The target is a TIGR00725 family protein from Fibrobacterota.

Target sequence: MSNQLPVIGVIGGHNASTGNLDLAYEVGQHIAARGAVLACGGLDGIMEAASRGAFENGGTVLGILPGSSKGDANPYVTIAIPTSLGISRNMQVVNASDVIIAFPGAYGTLSEIALALASDKTVICFPGTWDIKRIGIVDLAKFKEAFDARMAIGFALDAIRVATSRL

Starting binder: STRAAINKLKSRKAAVGPEGAREAVRESLRTAGSIAAENGRLGLLEGLMKQFRDEINKDPSADAAKAIILFLIALLEKLEKANQ

In silico complex, binder last:
Amino acid sequence: MSNQLPVIGVIGGHNASTGNLDLAYEVGQHIAARGAVLACGGLDGIMEAASRGAFENGGTVLGILPGSSKGDANPYVTIAIPTSLGISRNMQVVNASDVIIAFPGAYGTLSEIALALASDKTVICFPGTWDIKRIGIVDLAKFKEAFDARMAIGFALDAIRVATSRL
Amino acid sequence: STRAAINKLKSRKAAVGPEGAREAVRESLRTAGSIAAENGRLGLLEGLMKQFRDEINKDPSADAAKAIILFLIALLEKLEKANQ
Repeated sequence: MSNQLPVIGVIGGHNASTGNLDLAYEVGQHIAARGAVLACGGLDGIMEAASRGAFENGGTVLGILPGSSKGDANPYVTIAIPTSLGISRNMQVVNASDVIIAFPGAYGTLSEIALALASDKTVICFPGTWDIKRIGIVDLAKFKEAFDARMAIGFALDAIRVATSRL
Repeated sequence: STRAAINKLKSRKAAVGPEGAREAVRESLRTAGSIAAENGRLGLLEGLMKQFRDEINKDPSADAAKAIILFLIALLEKLEKANQ
């Protein structure tokens, strides 16, 4: 039995649509409402919108930053970890997370999804740029596709319950 | 073999320049596509693999190449486990 809080990773790009930013905010709200820690890369765009949703709902936001300065974090990160690892910090975001919720994003986001799958973690995706839903066919990956925040959080909590025996 | 393909992709040196990035992805897609076809999975994956080819031709950066190849490695490792 673990004394660790559940950690839900949120990944996505800095150039997101208004609709995806609103959705990220709602996902953050739900993460906080369920008592989970939100983990992200600590920067702008999707990361900031989700961080704001969690922070404004009293949640803990873990920002794992690529640089050496805590000051690079978006304003809603409550615990900032400057890694100096650059893009390699993506592995730390994945490793910290029990499950990943992925928004459409650039190649950094693609790398994080790949690392999550290689680590056998469930990835819940909103529809977007990459045609990654095909990877969820058969036994290739633990993919779920979500179309709203409530659905995404439901899938995330179910994945944590199955993997960790936490209720 | 799938493991041999995985090791080949993992051992690649960093791409040099835009044409190096295009070539790295093109070769890696050829390798991954061959393995997918041998396992009856090419039809399910070809859309994503076409998207990767189109993206590297449009944006031939080292970062793009690295991300795409990392994703292909993850897919091949999952395919290897599915066959066990």

All structures and outcomes here are computed predictions, untested by experiment.

## Candidate 1

What happens when the binder takes the mutations Gln51Met and Ala64Trp?

Prediction: Computed binding goes down, and the starting design remains the incumbent. Gln51 hydrogen-bonds to the target backbone at Thr129 and Asp131, which methionine cannot mimic, while Ala64 lies against target Tyr107, where tryptophan may be too bulky. No reliable pose emerges to distinguish these possibilities.

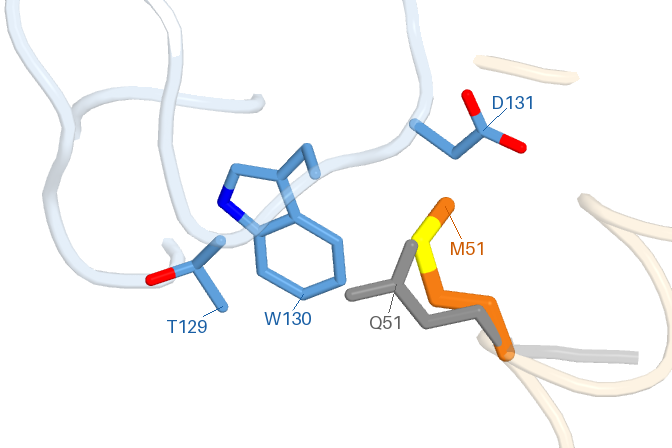
Gln51Met overlaid on the incumbent's pose, with the old side chain gray, the new one orange, and target Thr129, Trp130 and Asp131 blue. Each close-up shows one of several predicted models, with close polar atoms joined by dashes; the description keeps to bonds found in a majority of the models.

## Candidate 2

How do Gln51Trp, Asp59Ile and Phe71Leu fare together?

Prediction: They underperform in silico, with no dependable pose. Asp59 only grazes the target, so likelier causes are losing Gln51's hydrogen bonds or shrinking Phe71, which fills a hydrophobic target patch including Leu110, Leu117, Ile132 and Ile135.

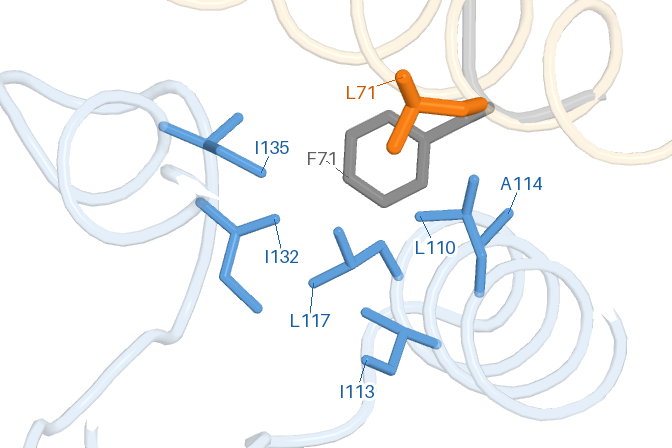
Phe71Leu overlaid on the incumbent's pose, near target Leu110, Leu117, Ile132 and Ile135.

## Candidate 3

What about Leu44Glu, Glu55Gln and Phe71Leu?

Prediction: The combination is expected to hurt. It shrinks Phe71 again, puts a charge where Leu44 meets target Ile137, and neutralizes Glu55, which hydrogen-bonds to target Tyr107. The candidate's placement is uncertain, and no one mutation can be blamed.

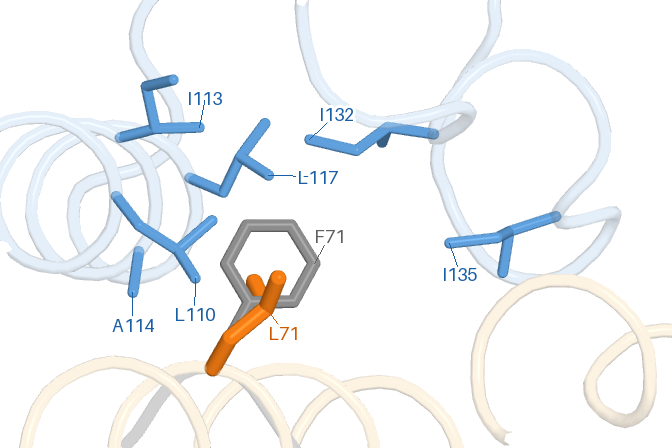
Phe71Leu among target Leu110, Ile113, Ala114, Leu117, Ile132 and Ile135.

## Candidate 4

What does Phe71Met do alone?

Prediction: Predicted binding is weaker, and no trustworthy pose remains. Methionine is hydrophobic but flexible, and in this design it probably fills the target's nonpolar patch less well than the broad, rigid ring.

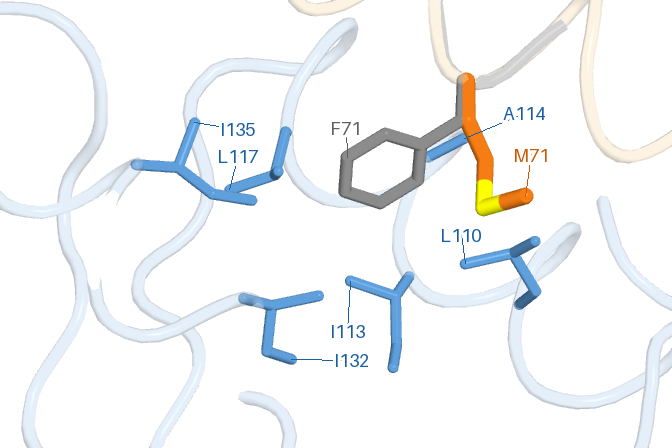
Phe71Met overlaid on the incumbent's pose, near target Leu110, Leu117, Ile132 and Ile135.

## Candidate 5

How does Gly43Asp with Glu55Leu compare?

Prediction: The pair underperforms in silico and cannot be placed with confidence. Gly43 has no lasting target contact, whereas Glu55 touches target Trp130 and hydrogen-bonds to Tyr107. Leucine may suit that site poorly, though the aspartate could also be responsible.

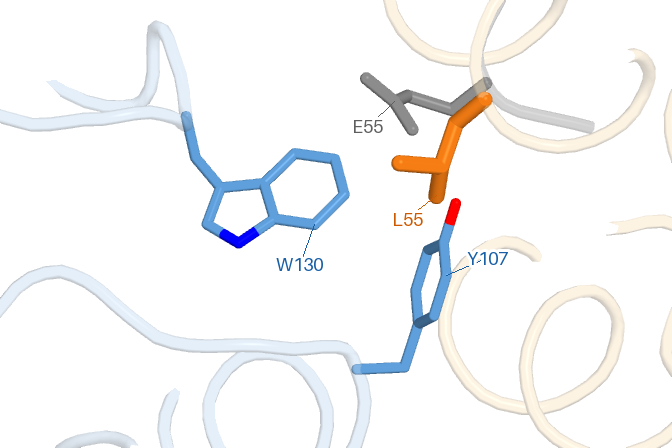
Glu55Leu overlaid on the incumbent's pose, beside target Tyr107 and Trp130.

## Candidate 6

What is the effect of Ala74Val?

Prediction: Computed binding goes up sharply, making this the incumbent. On the binder's fourth helix, Ala74 touches only target Ala114, while valine also reaches Leu117 and Ala118. Its extra methyl groups plausibly fill a gap against the target helix, outweighing binder Leu79's lost contact with target Leu140.

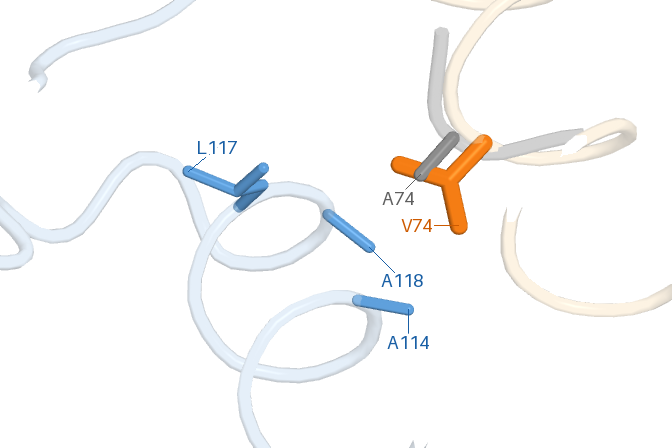
Ala74Val beside target Ala114, Leu117 and Ala118.

## Candidate 7

What follows from Ala64Ile and Phe71Lys?

Prediction: Predicted binding is much weaker, with no settled pose. Burying a charged lysine in Phe71's hydrophobic site is likely to be costly, and isoleucine may also crowd target Tyr107, which Ala64 touches.

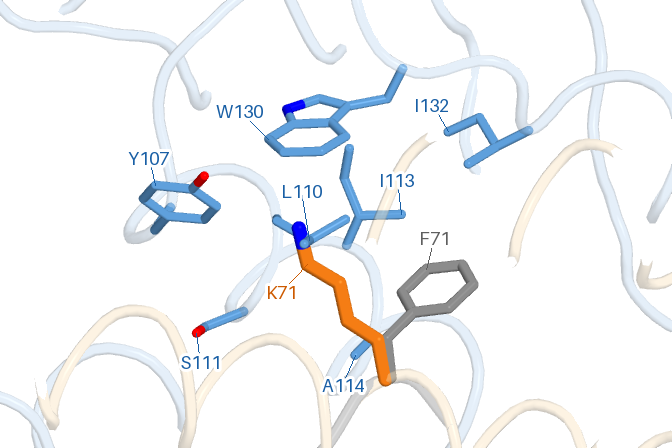
Phe71Lys overlaid on the incumbent's pose, near target Tyr107, Leu110, Trp130 and Ile132.

## Candidate 8

How does the binder respond to Ala36Phe, Leu44Glu and Phe71Met?

Prediction: The modelled interface improves, and all three mutations enter the incumbent. From the second helix, Phe36 reaches target Ile137, where alanine made no steady contact. Glu44 trades leucine's contact with target Val138 for one with Ile135 and a hydrogen bond to the Gly136 backbone. Met71 keeps most of the target's hydrophobic patch, gaining Ile113 and losing Ile135. Since Phe71Met alone underperforms in the starting design, its companions or Val74 may compensate here.

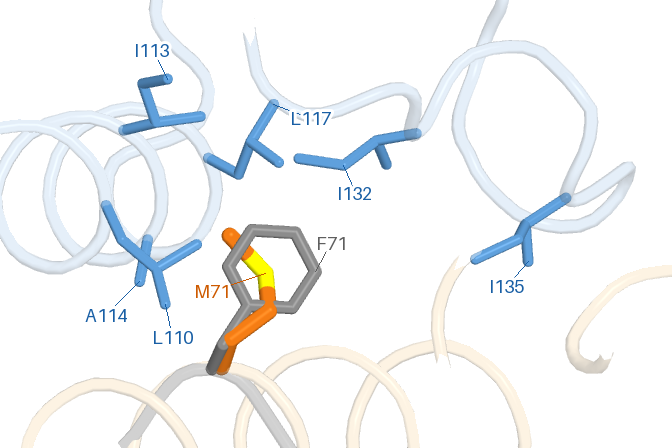
Phe71Met among target Leu110, Ile113, Ala114, Leu117, Ile132 and Ile135.

## Candidate 9

What do Arg26Asp and Phe52Met change?

Prediction: This pair outperforms the incumbent in silico and is carried forward. Position 26 stays clear of the target, and Met52 only brushes target Leu110 and Trp130, against which Phe52 rested. However, binder Glu55 now reaches target Ala106 and the Tyr107 backbone, and binder Ala67 meets target Ser111. Removing the ring may let these neighbours settle closer, although neither mutation is tested alone.

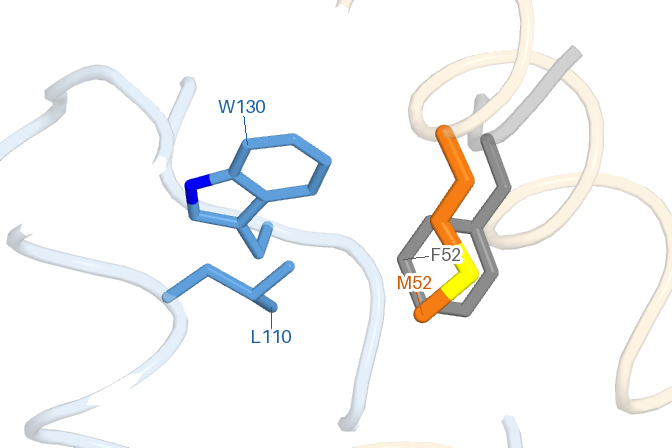
Phe52Met beside target Leu110 and Trp130.

## Candidate 10

What if the binder carries Asp63Ile and Val74Trp?

Prediction: The modelled interface deteriorates badly. Position 63 touches target Tyr107 either way. Trp74 leaves target Ala114 and extends to Leu117 and Val138, while binder Met71 and Lys78 lose hold of Leu117. The large ring may be wedging the helices apart.

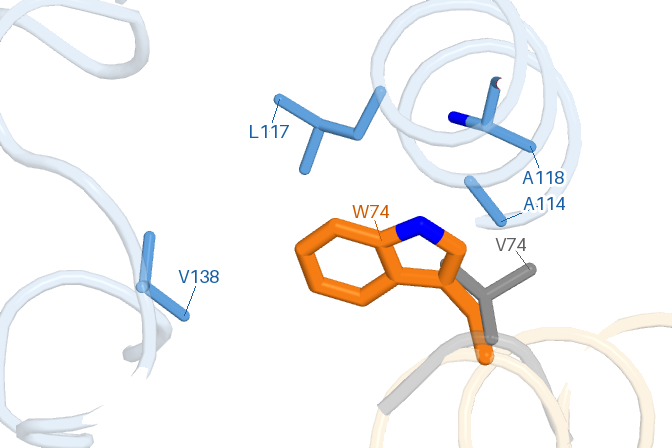
Val74Trp with target Ala114, Leu117, Ala118 and Val138.

## Candidate 11

Where do Leu29Gln and Glu55Gln leave the design?

Prediction: Computed binding drops steeply, leaving no reliable pose. Glutamine may disturb Glu55's fit against target Ala106, Tyr107 and Trp130. Leu29 has no steady target contact, but a polar replacement could unsettle the binder's own fold.

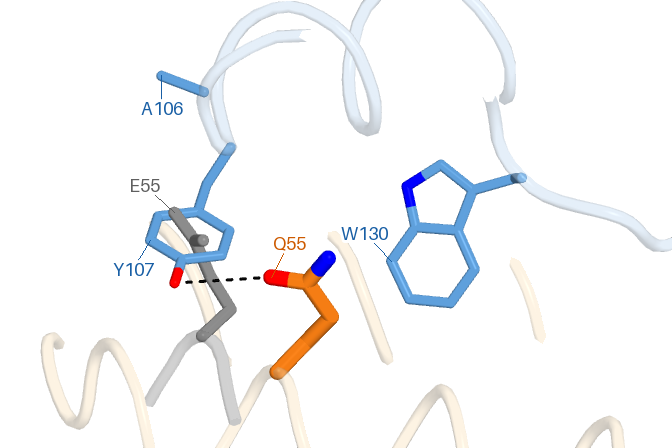
Glu55Gln beside target Ala106, Tyr107 and Trp130.

## Candidate 12

How do Pro18Ser and Glu46Asp perform?

Prediction: Predicted binding is essentially unchanged, and the incumbent stays. Neither the loop at position 18 nor the third helix at position 46 engages the target steadily, before or after mutation.

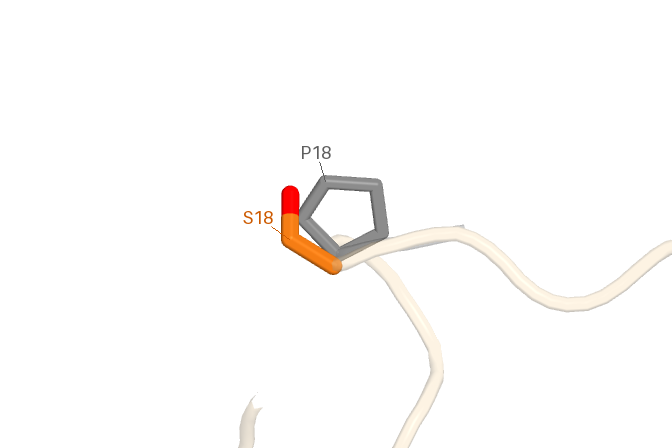
Pro18Ser, with no target residue near enough to draw.

## Candidate 13

What comes of Glu55Met with Ser61Ile?

Prediction: Computed binding holds about level, so neither is adopted. Met55 keeps glutamate's contacts with target Ala106, Tyr107 and Trp130 but loses the backbone hydrogen bond. Firmer packing of Ile61 against target Tyr107, and of binder Met52 against target Leu110, may offset that loss.

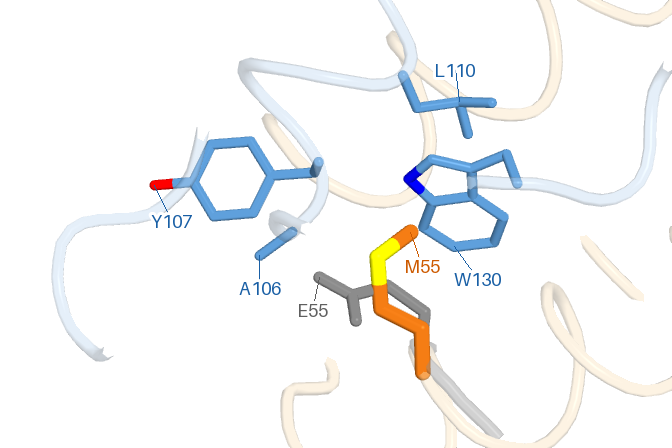
Glu55Met with target Ala106, Tyr107, Leu110 and Trp130.

## Candidate 14

How does Gln51Ile fare by itself?

Prediction: This mutation is expected to hurt. Isoleucine still touches target Trp130 but loses glutamine's packing and backbone hydrogen bond at Asp131. Binder Glu55 also loses its bond to target Tyr107, suggesting that Gln51 helps position this part of the third helix.

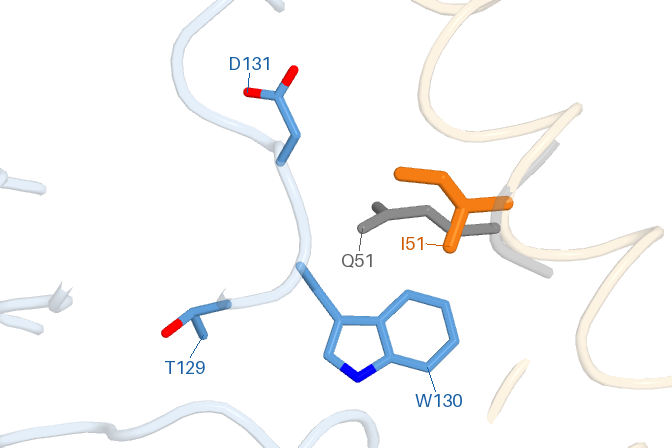
Gln51Ile beside target Thr129, Trp130 and Asp131.

## Candidate 15

What do Ser61Met, Ala67Ser and Val74Leu do together?

Prediction: They underperform in silico. Met61 has no lasting target contact, and Ser67 loses alanine's contact with target Ser111. Leu74 adds target Leu117 to valine's contacts, but binder Met71 loses its packing there and Lys78 its hydrogen bond. As with tryptophan, excess bulk at position 74 may displace its neighbours.

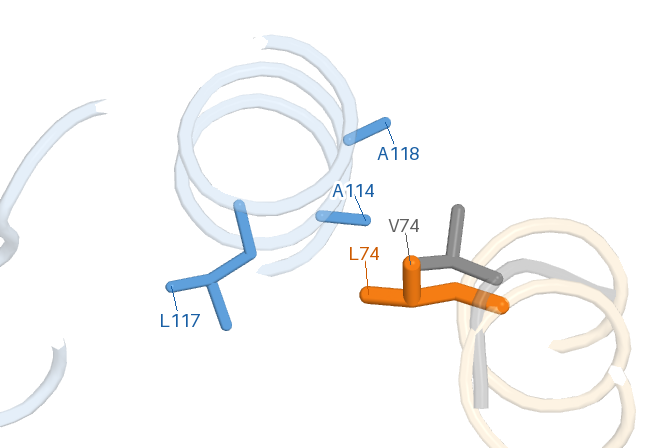
Val74Leu beside target Ala114, Leu117 and Ala118.

## Candidate 16

What is the result of Ala64Gln?

Prediction: Predicted binding is far weaker. Glutamine touches target Tyr107 as alanine does, and binder Asp63 gains a hydrogen bond to it, but binder Glu55 loses both that tyrosine and target Ala106. The longer side chain probably disrupts the close fit around the ring.

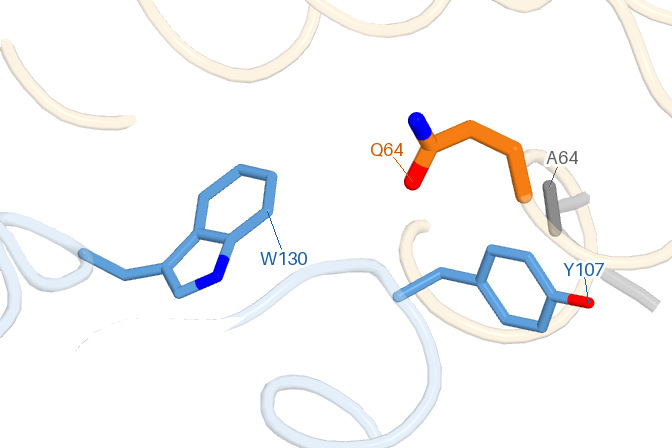
Ala64Gln beside target Tyr107 and Trp130.

## What does this target want from a binder?

Candidate 9 is the best design overall, with far stronger predicted binding than the start. It carries Arg26Asp, Ala36Phe, Leu44Glu, Phe52Met, Phe71Met and Ala74Val.

Final binder: STRAAINKLKSRKAAVGPEGAREAVDESLRTAGSIFAENGRLGELEGLMKQMRDEINKDPSADAAKAIILMLIVLLEKLEKANQ

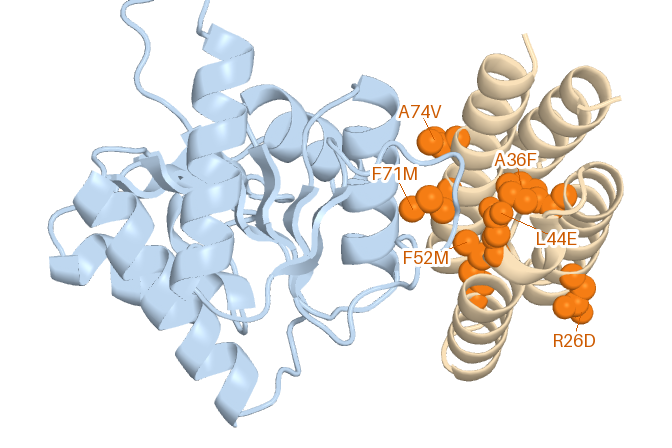
The final complex, with the target pale blue, the binder pale orange and side chains that differ from the start as orange spheres.

The predictions favor a closely fitted hydrophobic face on the binder's fourth helix, with Leu70, Met71 and Val74 against the target helix around Ala114. Valine at position 74 gives the clearest gain, while candidates with leucine or tryptophan there fall behind it. Position 71 appears to need a sizeable nonpolar residue, phenylalanine or methionine depending on its surroundings. Small alanines at positions 64 and 67 suit the space beside target Tyr107.

Around this core, the favored design sets Phe36 against target Ile135 and Ile137. Binder Glu44, Gln51, Glu55 and Lys78 hydrogen-bond to the target backbone, and Lys78 also forms a salt bridge with target Asp120. Among these polar residues, Gln51 has the most direct support, whereas Glu55's bond seems replaceable when nearby packing increases.

The predictions argue against bulk at position 64, oversized residues at 74, charge at 71 and hydrophobic replacements for Gln51, although the warnings about size at 74 and charge at 71 rest on combined mutations.